# A helical minibinder against an Erwinia exported protein

## The covered surface

The binder covered a mixed surface on an exported protein from Erwinia, where hydrophobic side chains from helices and loops lay beside small polar residues and an acidic loop.

Target sequence: MKKFALFLISVTALTVSQFARAEENCSSKTISWEVDNCSVRNKDATEAILNKEYSAAKKRIEEEYKSDSSIVKFQLKTLLETQRNWLKYREGQCKMEASLADEDSSAHLGMVSICINKLDKQRIAQFKEMPYG

Starting binder, 74 residues: NPELAAKYEALYDEAVQIIHWIIGVSEHALAKAPGMSGDDGKKEIEKARGSVKVLLKMLKTTLDQMEDVADAAQ

Folding the sequences together gives this model.
């Protein structure tokens, strides 16, 4: 029973990986800089989605409040301000997470990229919830 | 249980990622230190050793969490 349960978990894990289809599996790389470059590519792909979802959130806000230009103006101004502040937060957080590796190393680039990818996914989810109300 | 399976996979990928970071930090220090003065080279190795120590703690935590998920799936 333990052996079958662990086997089923492994099979489900493979299925989940295929379902997440846009991301490369960086754990399959055997050379450290290839792992780090894979992380960069995944981060770049997520960043493109982040930018797309930011623009989509702007459009939903404009449509939702189109009958009241003062609400649209407030929402769009606040969204821009929060995004600028969030980018500063992301930079600082990812510097802290990557501090285990020297800044001139491939490992540092990889650590920053994984951190950015993670935070971008969280922010994408927030954009998809907008507008509030 | 799909939720437990998804959590296990995420922890497994995290563990593999930490292992690669340990390798990468170590390789960078080993490549860099011989070209430095003796004191600077020693400091480079000591810095990498400190980073590896932290990464090993992170790996242990992740493996402990994987064991917990596997136990909950029984």
């Amino acid at each position: 029973m333990k052996k079958f349960a662990l086997f089923l978990i492994s099979v489900t894990a493979l299925t989940v990986s295929q379902f997440a289809r846009a991301e490369e599996n960086c754990s399959s790389k055997t050379i450290s800089w290839e792992v780090d470059n894979c992380s960069v590519r995944n981060k770049d792909a997520t960043e493109a989605i982040l930018n797309k979802e930011y623009s989509a959130a702007k459009k939903r806000i404009e449509e939702e409040y189109k009958s009241d230009s003062s609400i649209v103006k407030f929402q769009l101004k606040t969204l821009l301000e929060t995004q600028r502040n969030w980018l500063k937060y992301r930079e600082g957080q990812c510097k802290m997470e990557a501090s285990l590796a020297d800044e001139d190393s491939s490992a540092h680039l990889g650590m920053v990229s994984i951190c950015i990818n993670k935070l971008d996914k969280q922010r994408i989810a927030q954009f998809k919830e907008m507008p509030y109300g | 249980n799909p939720e437990l399976a998804a959590k296990y996979e995420a922890l497994y990928d995290e563990a593999v990622q930490i292992i690669h970071w340990i390798i990468g930090v170590s390789e960078h220090a080993l490549a860099k230190a011989p070209g430095m003065s003796g004191d600077d080279g020693k400091k480079e190795i000591e810095k990498a050793r400190g980073s590896v120590k932290v990464l090993l703690k992170m790996l242990k935590t992740t493996l402990d969490q994987m064991e917990d998920v596997a136990d909950a799936a029984q």

On the binder's first helix, H20 lay against target V35, W21 against target M111 and I114, and H28 and K32 against target D102 and D104. The second helix covered target L100 and also reached D102. All structures and binding effects described here were predicted computationally, and none was measured experimentally.

## The acidic loop and the middle of the first helix

The first variant changed H to Y at position 28, V to M at 54 and L to Y at 55. Binder H28 had hydrogen-bonded to target D104, while the other two rested on target L100. Predicted binding was sharply reduced relative to the start, and no reliable pose emerged. The larger side chains may have crowded the loop.

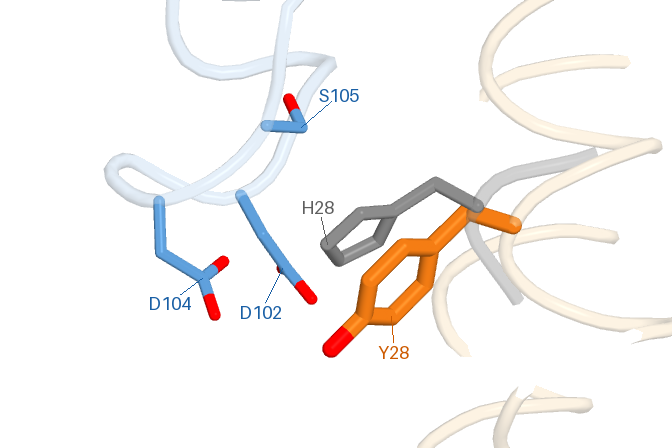
H to Y at position 28, overlaid on the earlier pose near target D102, D104 and S105, with the old side chain gray, the new one orange and target residues blue. These views use one predicted model apiece and draw its polar contacts as dashes; the text counts only contacts that most of the models share.

Next came H to M at position 20 and E to Q at 44. The histidine had bonded to the backbone of target K29, and the glutamate sat near target D102. Predicted affinity rose, making this variant the current lead. Binder M20 lay against target T30, S32 and V35, and Q44 hydrogen-bonded to target D102. Binder W21 additionally reached target A107 and G110, and Q17 bonded to target S39. Better packing and relief of charge repulsion probably contributed, in unknown shares.

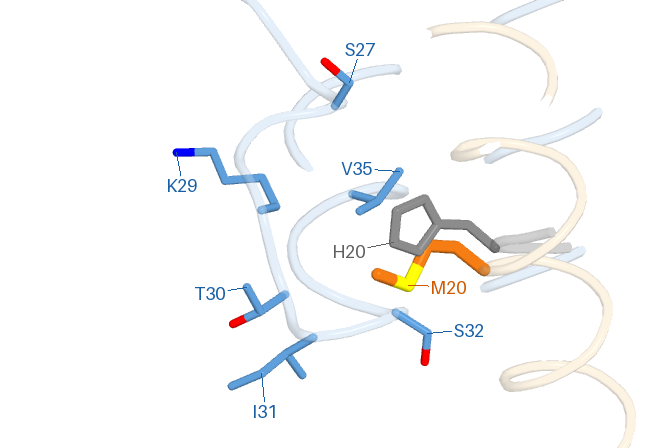
H to M at position 20, near target K29, T30, S32 and V35.

Mutations of M to H at position 20, W to F at 21 and H to D at 28 replaced residues touching target V35, M111 and D104, respectively. The modelled interaction got weaker. Although binder H20 bonded to target D36, the smaller F21 missed target A107 and G110, and D28 brought a probably repulsive charge beside target D102 and D104.

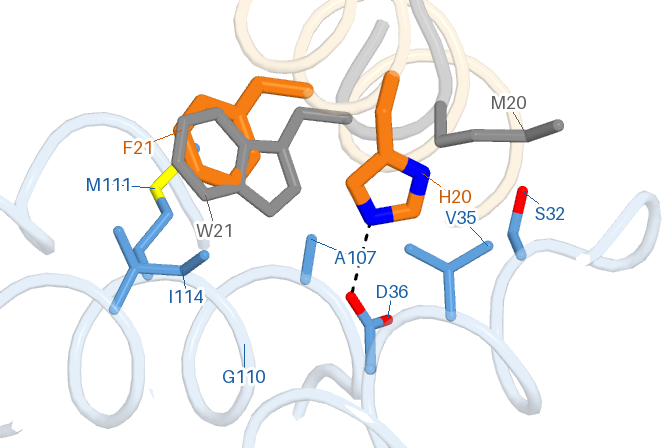
W to F at position 21 and M to H at 20, near target V35, D36 and M111.

Another variant paired M to H at position 20 with G to R at 24. The methionine had covered target T30, S32 and V35, whereas the glycine only grazed target S32 and A107. Predicted affinity fell steeply. Binder R24 formed a salt bridge with target D36, but packing at positions 20, 21 and 55 thinned, suggesting that the new charge pair could not offset a poorer fit.

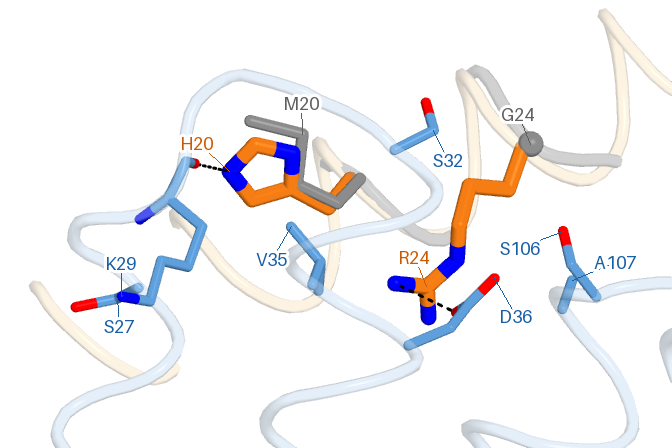
M to H at position 20 and G to R at 24, near target S32, D36 and A107.

W to M at position 21, K to N at 32 and S to L at 51 were tested together. The tryptophan had spanned target A107, G110, M111 and I114, the lysine paired with target D104, and the serine bonded to the backbone of target L100. The set was predicted to destabilize the complex severely. No dependable pose remained, possibly because three separate anchors changed at once.

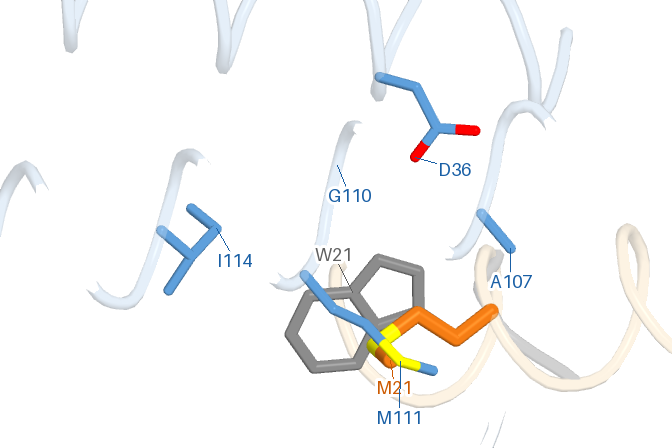
W to M at position 21, overlaid on the earlier pose near target A107, M111 and I114.

V to R at position 16 accompanied M to H at 20 and K to E at 60. The valine had touched target S27 and the methionine the patch around target V35, while the lysine had no regular partner. Predicted binding was reduced. Binder R16 bonded to the backbone of target S27 and H20 to target D36, but lost packing against target T30, A107 and G110 may have outweighed these gains.

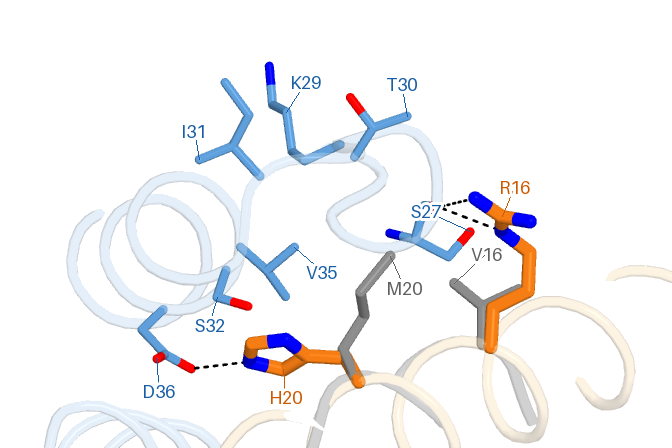
M to H at position 20 and V to R at 16, near target S27, V35 and D36.

## Along the first helix

The next variant carried I to L at position 18, V to I at 25 and L to T at 30. Only the valine had a steady contact, with target A101. The modelled interaction got stronger, and all three mutations entered the current lead. Binder I25 reached target A107 as well as A101. Its extra carbon plausibly filled a small hydrophobic gap, although the other mutations could have contributed.

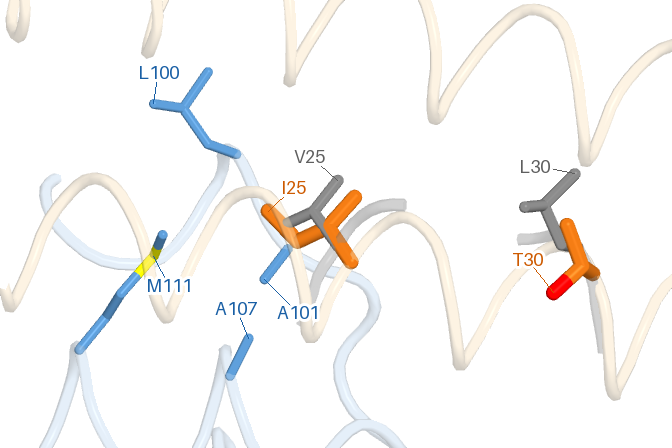
V to I at position 25 and L to T at 30, with target A101 and A107.

I to T at position 25, E to R at 27 and H to I at 28 followed. The isoleucine had bridged the two target alanines, and the others hydrogen-bonded to target S32 and D104, respectively. Predicted affinity dropped greatly, and the binder could not be placed reliably. Losing hydrophobic bulk and hydrogen bonds together was a possible cause.

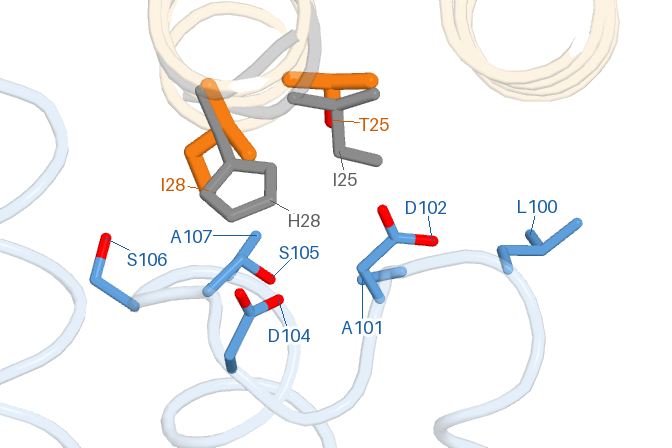
H to I at position 28 and I to T at 25, overlaid on the earlier pose near target A101, D104 and A107.

M to F at position 20 and K to Y at 32 replaced the side chain covering target T30, S32 and V35 and the one salt-bridged to target D104. The pair was predicted to impair binding severely, leaving no trustworthy pose. A rigid ring may have fitted worse than flexible methionine, and tyrosine offered the acidic loop no positive charge.

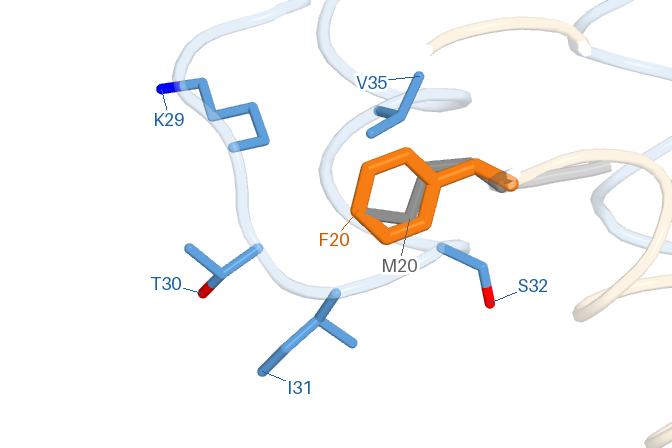
M to F at position 20, near target T30, S32 and V35.

A further variant combined M to L at position 20, on that same patch, with H to F at 28, where histidine had bonded to target D104. The modelled interaction became much weaker, and the binder shifted. Its L20 missed target T30, F28 touched the loop without hydrogen bonding, and K47 lost its salt bridge to target D102. Nonpolar contact alone seemed a poor substitute for methionine's reach and histidine's polarity.

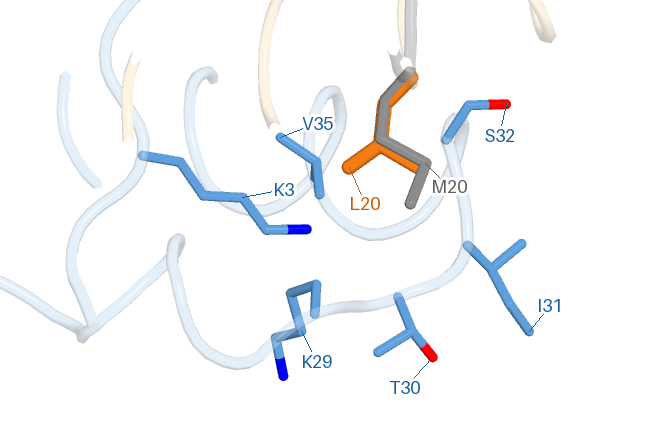
M to L at position 20, with the old binder overlaid on the new pose near target T30, S32 and V35.

M to H at position 20 and I to V at 25 restored starting residues, alongside M to Q at 58. The first two sites had contacted the patches around target V35 and A101, while the third lacked a steady partner. Predicted binding was greatly reduced. In an altered pose, binder H20 regained its bond to the backbone of target K29, V25 missed target A107, and Q58 only brushed target L100. Diminished packing was the likely cost.

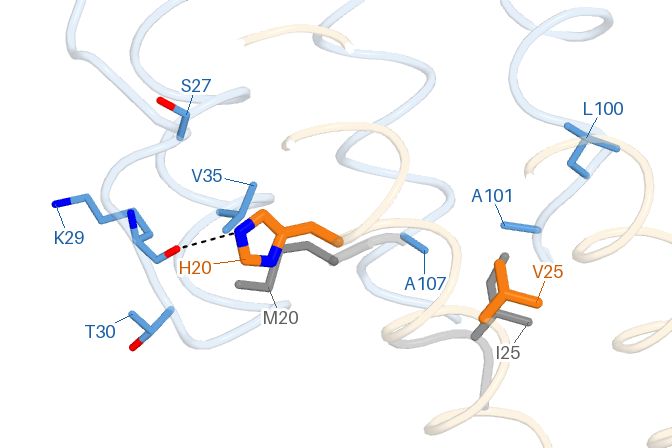
M to H at position 20 and I to V at 25, near target K29, V35 and A101.

## The helix junction and the loop-facing residues

P to A at position 34 and G to P at 38 altered residues near the junction of the binder's helices, neither in steady contact with the target. The pair was predicted to stabilize the complex and joined the current lead. Both sites stayed clear of the target, and binder E27 lost its bond to target S32, so contacts did not explain the gain. Removing proline from one helix and flexible glycine from the start of the next may have steadied the fold.

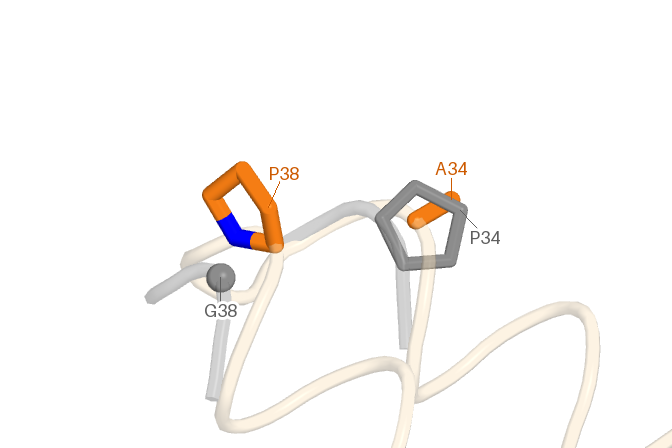
P to A at position 34 and G to P at 38, with no target residue near enough to draw.

H to K at position 28 and Q to N at 44 changed hydrogen-bond partners of target D104 and D102, respectively. Predicted affinity fell sharply, with no credible pose. Added positive charge was apparently not enough at this loop, where side-chain shape and length probably also mattered.

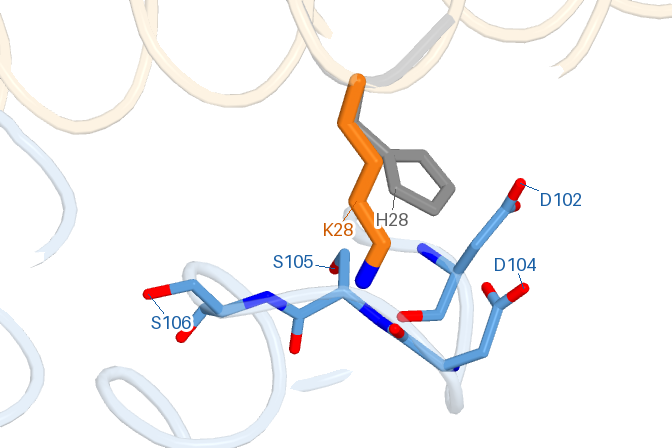
H to K at position 28, overlaid on the earlier pose near target D102, D104 and S105.

## The hydrophobic center and its polar rim

D to N at position 13, Q to F at 17 and W to K at 21 were introduced together. The aspartate had bonded to target S27 and the glutamine touched target I114. The tryptophan, besides its packing, by now hydrogen-bonded to target D36. The modelled interaction weakened. Binder N13 and F17 kept their partners, and K21 formed a salt bridge with target D36 but missed I114. Binder I25 also lost target A107, suggesting that the broad ring had supported nearby packing.

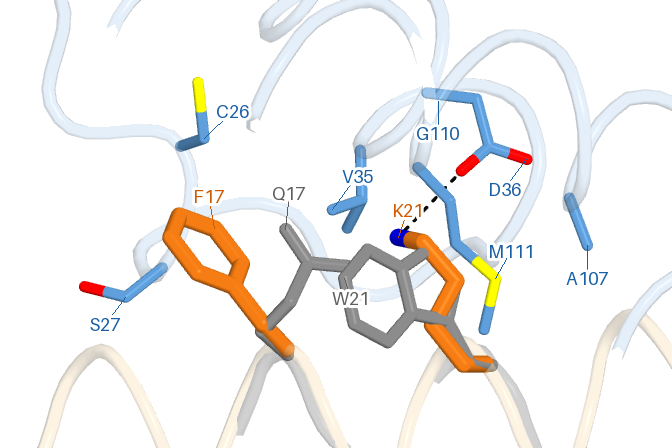
W to K at position 21 and Q to F at 17, near target D36, A107 and M111.

W to M at position 21 and K to N at 47 removed the ring lying over target M111 and a salt bridge to target D102. They were predicted to impair binding greatly, and no reliable arrangement was found. Reduced packing area, lost charge pairing or both could have been responsible.

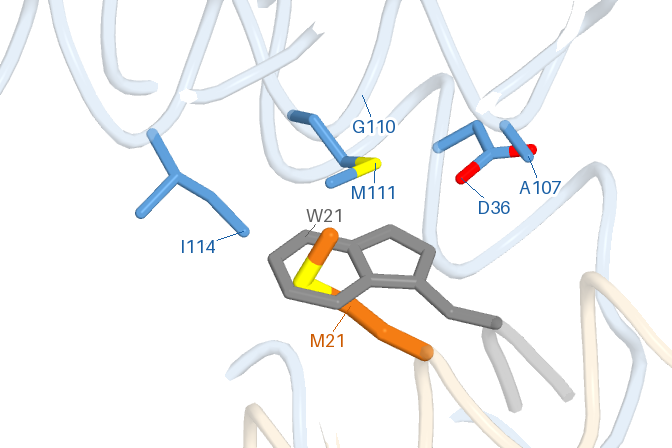
W to M at position 21, near target D36, M111 and I114.

G to S at position 24 came with S to Y at 51. The glycine had skimmed target S32, and the original serine bonded to the backbone of target L100. Predicted binding was much reduced, and the pose was uncertain. These closely apposed sites may have lacked room for larger side chains.

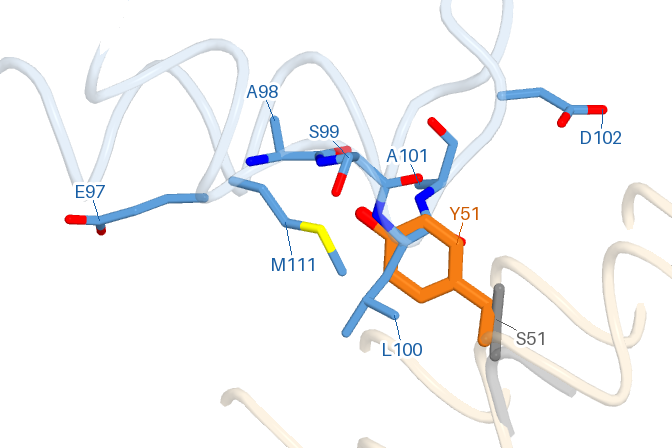
S to Y at position 51, overlaid on the earlier pose near target L100, A101 and D102.

I to T at position 25, H to R at 28 and K to R at 47 replaced partners of target A101, D104 and D102, respectively. The modelled interaction got far weaker, without a well-defined pose. Arginine complemented the loop's charge, so its bulk or threonine's smaller hydrophobic surface offered likelier explanations.

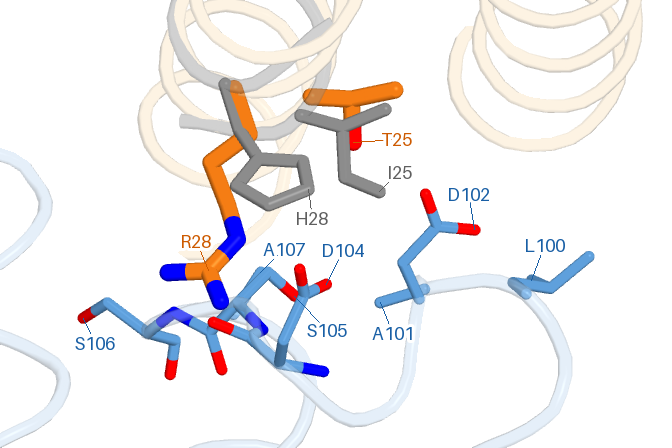
H to R at position 28 and I to T at 25, overlaid on the earlier pose near target A101, D102 and D104.

I to E at position 25 and K to I at 32 replaced the residue touching target A101 and A107 and the lysine paired with target D102 and D104. Predicted affinity dropped substantially. Binder E25 kept both alanine contacts and bonded to target S105 and the D102 backbone, but I32 scarcely reached the loop and Q44 lost its hydrogen bond. Adding an acid and removing a base beside two aspartates probably outweighed the new bonds.

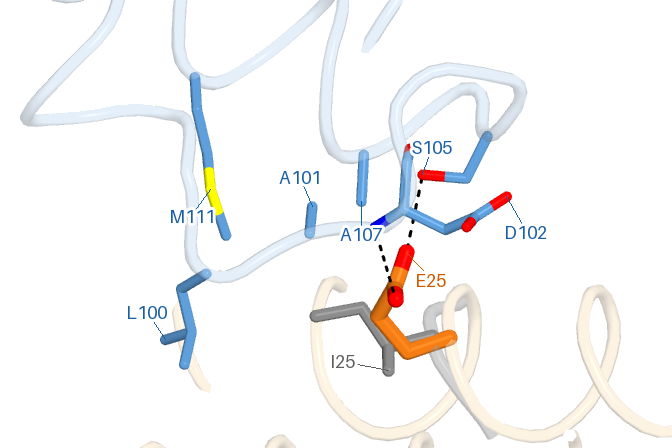
I to E at position 25, near target A101, D102, S105 and A107.

## The interface as a whole

The best design carried H to M at position 20, E to Q at 44, I to L at 18, V to I at 25, L to T at 30, P to A at 34 and G to P at 38. Its predicted binding was greatly improved over the start, and its interface was modelled with confidence.

Final sequence: NPELAAKYEALYDEAVQLIMWIIGISEHATAKAAGMSPDDGKKQIEKARGSVKVLLKMLKTTLDQMEDVADAAQ

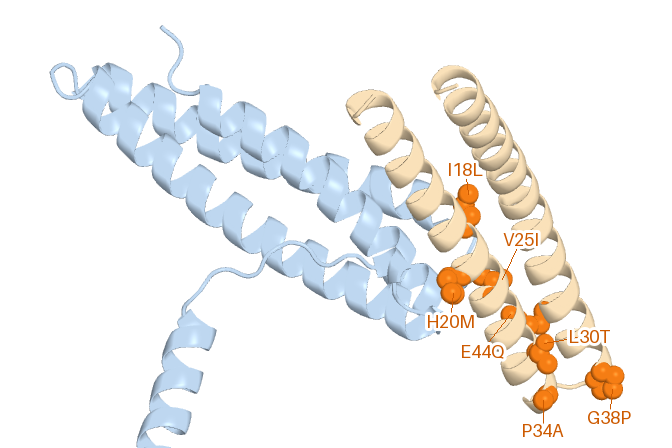
The final complex, with the target pale blue, the binder pale orange and side chains differing from the start as orange spheres.

The predictions favored a hydrophobic center on the binder: flexible M20 against target T30, S32 and V35, broad W21 across target A107, G110, M111 and I114, and I25 against target A101 and A107. At target D102 and D104, they favored hydrogen bonding from binder H28 and Q44 and positive charge from K32 and K47. Binder S51, V54 and L55 held target L100 through a backbone hydrogen bond and aliphatic packing.

Because mutations always came in groups, individual preferences remained inferences. The predictions argued against acids facing the acidic loop, added bulk at binder positions 24 and 51, and replacement of M20, W21 or H28, even when the substitute formed a new hydrogen bond or salt bridge.